# Side-chain replacements in a minibinder against a PadR-family protein

The target was a bacterial transcription regulator PadR N-terminal domain-containing protein.

Target sequence: MANTESLENVVLELRRGVIVLAALSQLSSAEYGYSLLKKLADLGLEVDQGTLYPLLRRLEAQGLLESDWKIEESRPRRYYVVSAEGKKLLPKLKKEWAGIVSVMDKMLS

Starting minibinder sequence: GEEDEEDPFGYTKKEARLDKQVLKAATKAVKELGKILSEAQLEVGFKLIHRVAKNAEEFIAMLQKAIANNSVAFWDSMVDELKAKYKAMQ

In silico complex, binder last:
Amino acid sequence: MANTESLENVVLELRRGVIVLAALSQLSSAEYGYSLLKKLADLGLEVDQGTLYPLLRRLEAQGLLESDWKIEESRPRRYYVVSAEGKKLLPKLKKEWAGIVSVMDKMLS
Amino acid sequence: GEEDEEDPFGYTKKEARLDKQVLKAATKAVKELGKILSEAQLEVGFKLIHRVAKNAEEFIAMLQKAIANNSVAFWDSMVDELKAKYKAMQ
């Protein structure tokens, strides 16, 4: 139904606003695309591959992530981990998030 | 829906296609060359190609060339060349 799809799209747009912080927070240890997808879903944040994989590449291009290849169980896997620059950014993003939560709680009260 | 490559992160449809092609090339390389190379040998080569290749196209091209040659001698020569090139980049 068209109204159901429109609602789902708005919800997905809201979730996209937090994906950068979520990914950086979970990449203190190395993860590949699918394992990160699974890890986020287990924590309650469902993100599709079409959203997450481009984000990982973009964050690496920005110097916030690093990647390398491993071959495990006959599978090539591109592992990502937060870079030194990403580690410096993460506390700043956490502070920004706390401020956003505070403002939004007042607006939605 | 499917990820829009023009979302807030500026990711393009071309970049999405190249990422898929990278994984496809890597998967094919493991499948084909794994018949003549160990996982450790493949991993060394993958890491060197990753570090030396200027972009996704070059990464794909290096793997495709290795697949087409399908030989330990070619792989070993490629690895030696990449080690020298990576050292020169340091």

All structures and binding outcomes described here were predicted by computation, and none was measured.

## Leucine in place of Phe9, tryptophan in place of Glu43, phenylalanine in place of Lys47

The variant with binder Leu9, Trp43 and Phe47 lost to the starting design in predicted binding and was dropped. Leu9 lay against target Arg16 instead of Val20 and Leu55, while Trp43 gave up the glutamate's contacts with target Lys70 and Ile71 for a hydrogen bond to the Trp69 backbone. Uncharged Phe47 could not keep the salt bridge to target Asp68.

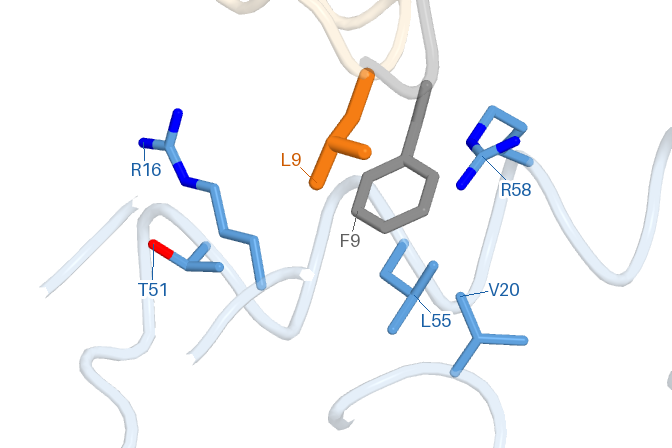
Leucine in place of binder Phe9 near target Arg16, Val20 and Leu55, with the old side chain gray, the new one orange and target residues blue. Throughout, dashed lines are the polar contacts of just the one model drawn; some don't hold up in repeat predictions, and the text doesn't count them.

## Valine in place of Phe59

The predicted effect of binder Val59 on binding was unfavorable, so the starting design stood. Phe59 had rested against target Trp69, whereas valine made no lasting contact, probably because it was too short. Elsewhere, binder Phe46 parted from target Pro76, suggesting that the ring also supported neighboring packing.

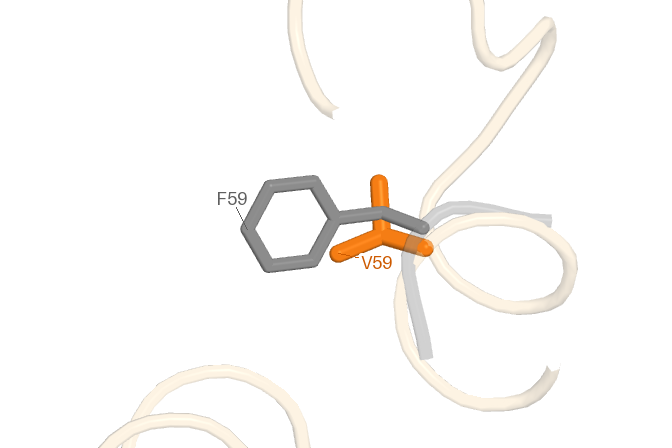
Valine in place of binder Phe59, with the old binder laid onto the new pose.

## Glutamine in place of Glu15, threonine in place of Asp19, tyrosine in place of Phe46

For predicted binding, the combination of binder Gln15, Thr19 and Tyr46 was severely detrimental, and it was discarded. No reliable binding geometry emerged, leaving only the earlier contacts to interpret. The neutral replacements removed charges that had paired with target Arg58 and Arg57, and the tyrosine hydroxyl may have fitted poorly among target Trp69, Ile71 and Pro76.

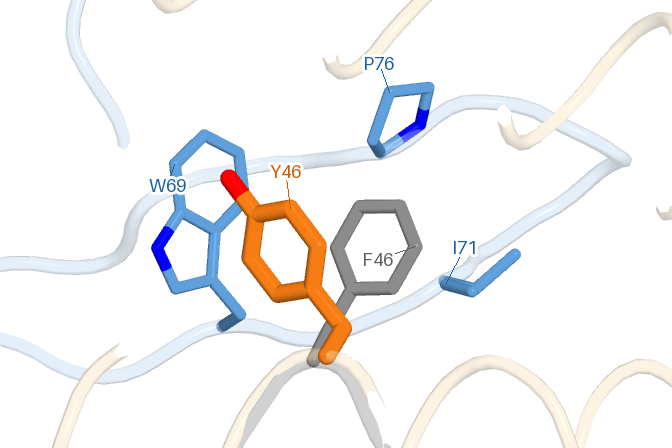
Tyrosine in place of binder Phe46, laid onto the earlier design's pose beside target Trp69, Ile71 and Pro76.

## Aspartate in place of Ala56

With binder Asp56, predicted affinity was higher, and this variant became the best design so far. The alanine, on the third helix, had made no persistent target contact, but aspartate formed a salt bridge with target Arg57. This charge pairing apparently outweighed the loss of a hydrogen bond from the binder's Phe9 backbone to target Arg58.

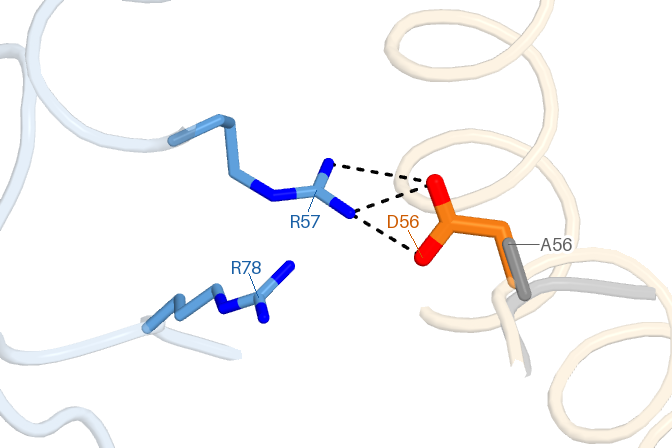
Aspartate in place of binder Ala56, with target Arg57 and Arg78.

## Tyrosine in place of Phe9

The Tyr9 variant was expected to bind about as well as the best design so far and was not kept. In this binder loop, phenylalanine had touched target Arg16 and Leu55, while tyrosine touched Leu12, Arg16 and Thr51. One set of ring contacts seemed to have been traded for an equivalent one.

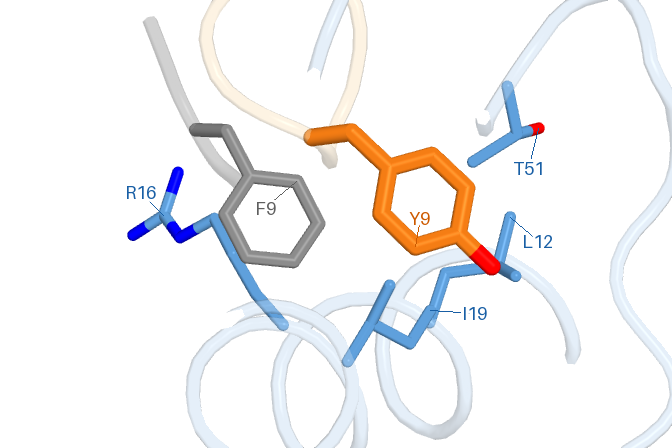
Tyrosine in place of binder Phe9 near target Leu12, Arg16 and Thr51, with the old binder laid onto the new pose.

## Histidine in place of Ala16

His16 left the binder's modelled hold on the target essentially as it was, so alanine stayed. The larger side chain reached from the first helix toward target Gly50 and Pro54, which alanine had not engaged, but only grazed them. Added packing by binder Phe9 and Tyr11 brought no evident benefit.

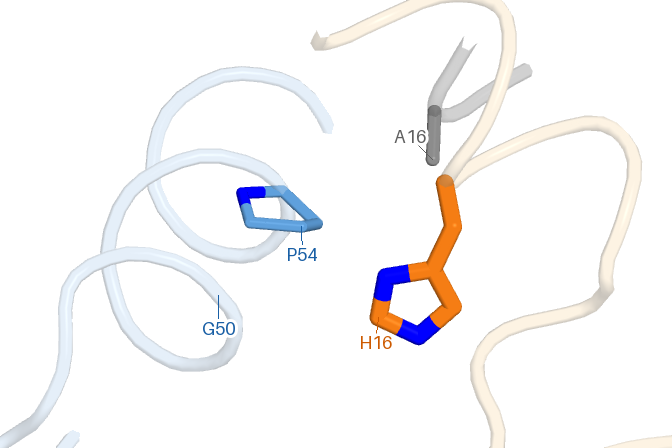
Histidine in place of binder Ala16, with target Gly50 and Pro54.

## Isoleucine in place of Thr27, tyrosine in place of Glu39, alanine in place of Asp56

The variant with binder Ile27, Tyr39 and Ala56 lost heavily in predicted binding and was set aside. Ile27 settled against target Pro76, but Tyr39 lacked the glutamate's hydrogen bond to the target Ser74 backbone, and Ala56 gave up the Arg57 salt bridge. Binder Lys47 and His50 also lost hydrogen bonds to the target backbone. The new packing apparently could not compensate for these polar losses.

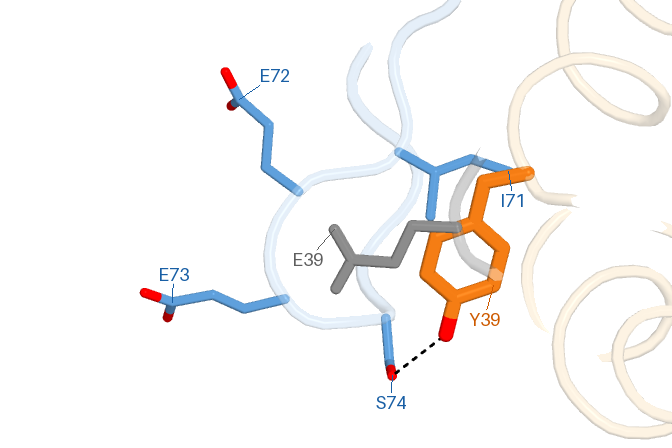
Tyrosine in place of binder Glu39, with target Ile71 through Ser74.

## Histidine in place of Phe46, alanine in place of Lys47, methionine in place of His50

The joint effect of binder His46, Ala47 and Met50 on predicted binding was strongly unfavorable, and none was retained. The complex could not be modelled with confidence. The original second-helix residues had covered target Trp69, paired with Asp68 and bonded to Ser67, so the replacements plausibly weakened both nonpolar and polar recognition of that strand.

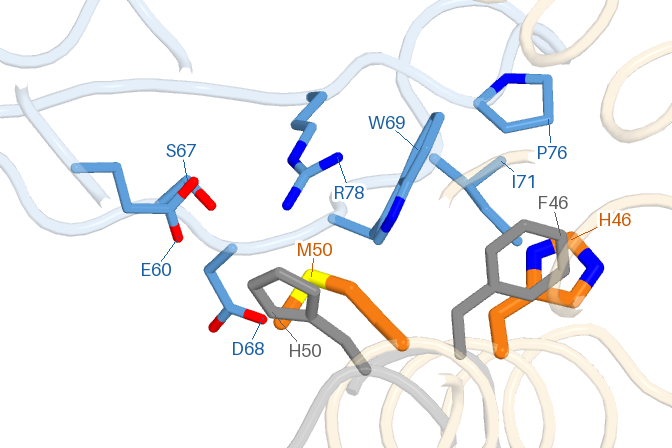
Methionine in place of binder His50 and histidine in place of Phe46, near target Ser67, Asp68, Trp69 and Ile71.

## Tyrosine in place of Phe9, valine in place of Leu42, leucine in place of Lys47

As far as predicted binding went, binder Tyr9, Val42 and Leu47 were together detrimental and were dropped. Tyr9 shifted to target Glu13, and Val42 met Ile71 as binder Phe46 withdrew from it. Leu47 could reproduce neither the lysine's salt bridge to target Asp68 nor its hydrogen bond to the Trp69 backbone, a likely cost that was not tested alone.

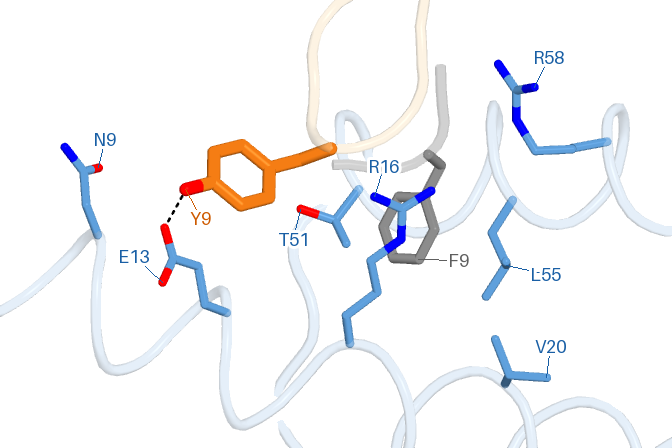
Tyrosine in place of binder Phe9, near target Glu13, Arg16 and Leu55.

## Aspartate in place of Glu43, tyrosine in place of Asp56, leucine in place of Phe59

Computed affinity with binder Asp43, Tyr56 and Leu59 was far lower, and the best design so far remained. The binder's placement was too uncertain to assign contacts. Tyrosine removed the charge facing target Arg57, the shorter aspartate may have missed the Ile71 backbone, and leucine offered Trp69 no aromatic partner.

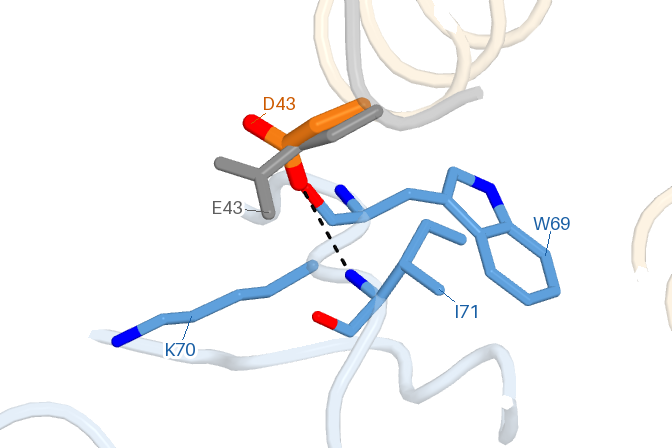
Aspartate in place of binder Glu43, with target Trp69, Lys70 and Ile71.

## Asparagine in place of Glu39, alanine in place of Lys47, valine in place of Arg51

The variant with binder Asn39, Ala47 and Val51 was expected to bind much less avidly and was discarded. Target Asp68 lost its salt bridges to binder Lys47 and Arg51, probably leaving its charge poorly compensated. Asn39 still lay against target Ile71 but no longer hydrogen-bonded to Ser74.

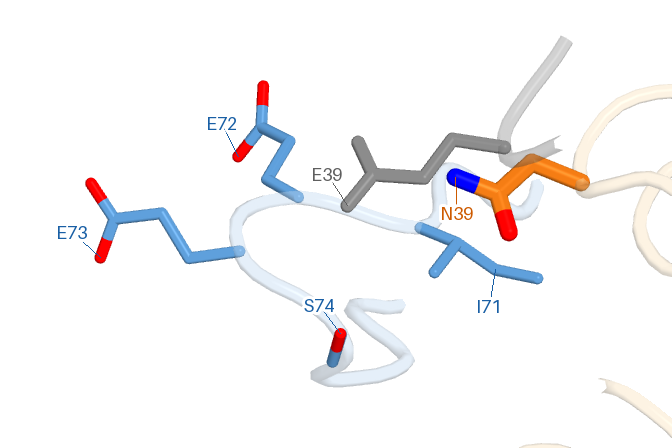
Asparagine in place of binder Glu39, with target Ile71 through Ser74.

## Tyrosine in place of Phe9, isoleucine in place of Asp19, asparagine in place of His50

Tyr9, Ile19 and Asn50 tightened the binder's predicted hold and joined Asp56 in the best design so far. Tyr9 gained hydrogen bonds with target Arg16 and Arg58. Ile19 surrendered a salt bridge to target Arg57 but packed against Tyr53, Pro54 and Arg57, all of which offer nonpolar surface. Asn50 kept the histidine's bonds to target Ser67 and also bonded to Trp69, while binder Asp56 gained a salt bridge to target Arg78. The improvement could not be assigned to any single replacement.

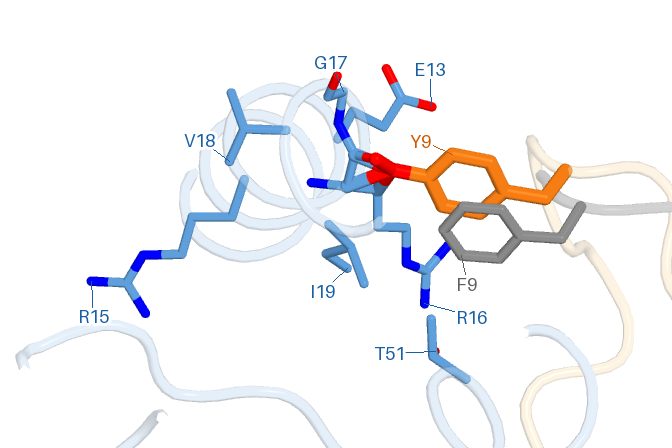
Tyrosine in place of binder Phe9, near target Arg16 and Thr51.

## Histidine in place of Ala16, alongside Tyr9, Ile19 and Asn50

This time binder His16 was a winner in predicted binding and was carried forward. It rested against target Gly50, where the absence of a side chain presumably left room for a ring. The binder loop also adjusted: the Tyr9 backbone bonded to target Arg16, and Tyr11 bonded to the target Thr51 backbone. Since the same replacement had earlier been neutral, its value appeared to depend on the intervening changes.

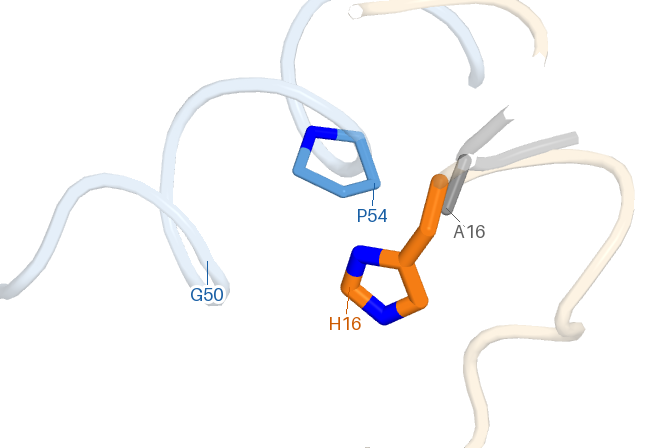
Histidine in place of binder Ala16, with target Gly50 and Pro54.

## Glutamine in place of Asn50

The computed effect of binder Gln50 on binding was unfavorable, so asparagine stayed. Glutamine kept the bonds to target Ser67 but lost those that asparagine now made to Trp69 and Arg78, and binder Asp56 no longer paired with that arginine. The extra methylene probably pushed the amide out of register.

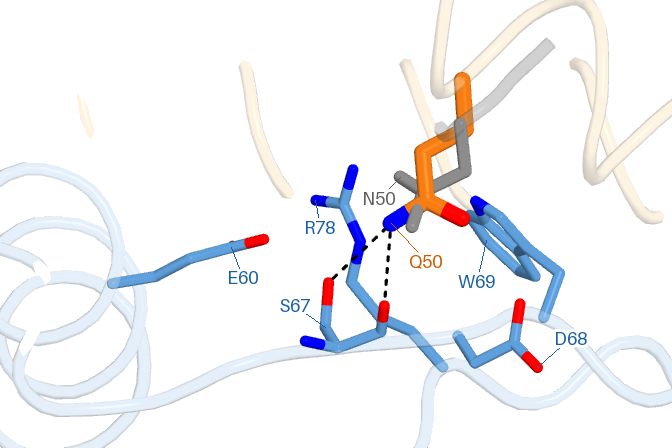
Glutamine in place of binder Asn50, near target Ser67, Trp69 and Arg78.

## Aspartate in place of Glu39

Predicted affinity with binder Asp39 was similar, and glutamate was retained. The shorter acid preserved both the packing against target Ile71 and the hydrogen bonds to Ser74, although binder Leu42 slipped off that isoleucine. The carboxylate therefore seemed to matter more than side-chain length.

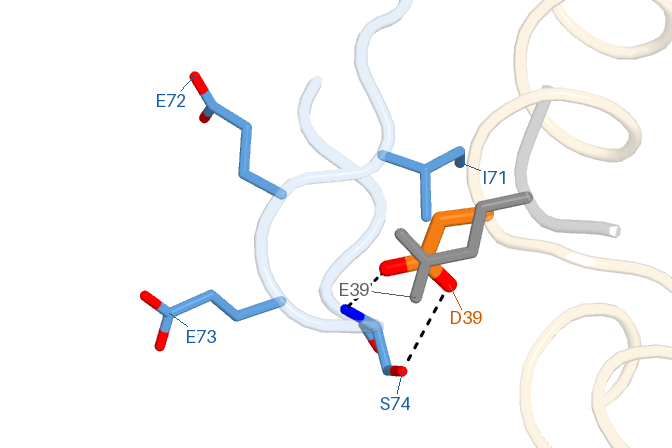
Aspartate in place of binder Glu39, with target Ile71 through Ser74.

## Glutamate in place of Pro8, valine in place of Glu39, histidine in place of Asn50

The variant with binder Glu8, Val39 and His50 was expected to bind less avidly and was not kept. Glu8 lost the proline's backbone hydrogen bond to target Arg16, and nonpolar Val39 made none to Ser74. His50 bonded to target Glu60 instead of Trp69 and Arg78. Binder Phe46 and Lys47 also lost contacts, so the cost may have been widely shared.

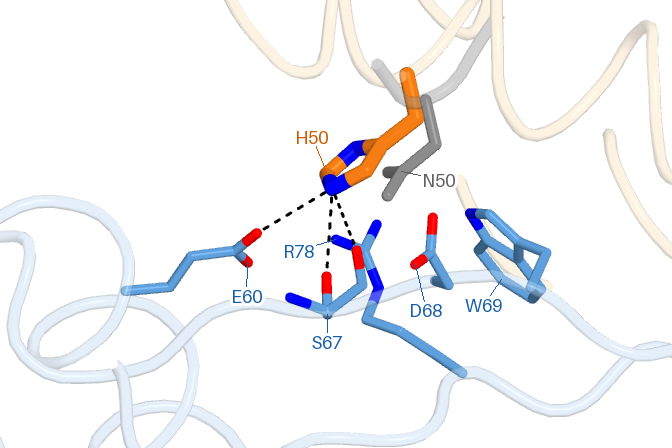
Histidine in place of binder Asn50, near target Glu60, Ser67, Trp69 and Arg78.

## The final design and the target's preferences

The best design overall carried tyrosine in place of Phe9, histidine in place of Ala16, isoleucine in place of Asp19, asparagine in place of His50 and aspartate in place of Ala56. It was predicted to bind far better than the starting design, through a confidently modelled interface.

Final sequence: GEEDEEDPYGYTKKEHRLIKQVLKAATKAVKELGKILSEAQLEVGFKLINRVAKNDEEFIAMLQKAIANNSVAFWDSMVDELKAKYKAMQ

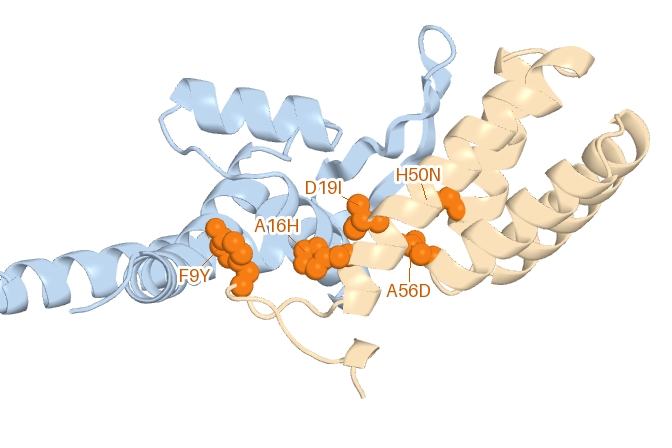
The final complex, with the target pale blue, the binder pale orange and side chains that differ from the start as orange spheres.

The predictions favored nonpolar cover for target Trp69, Ile71 and Pro76, supplied by aromatic binder Phe46 and Phe59 and by the never-varied Val22, Ala26 and Val30. Around this patch they favored complementary polar groups on the binder: basic residues at 47 and 51 for target Asp68, acids at 15 and 56 for the target's arginines, either acid at 39 for target Ser74, glutamate at 43 for the target backbone, and a short amide at 50. Against the target's helices, they accepted either tested aromatic residue at binder position 9, and rewarded His16 only once Tyr9, Ile19 and Asn50 were present.

Single replacements argued against shrinking binder Phe59 to valine or lengthening Asn50 to glutamine. Every variant that removed binder Lys47, replaced Glu43 or Phe46, or neutralized position 39 was also predicted to bind worse, although those changes always came with others.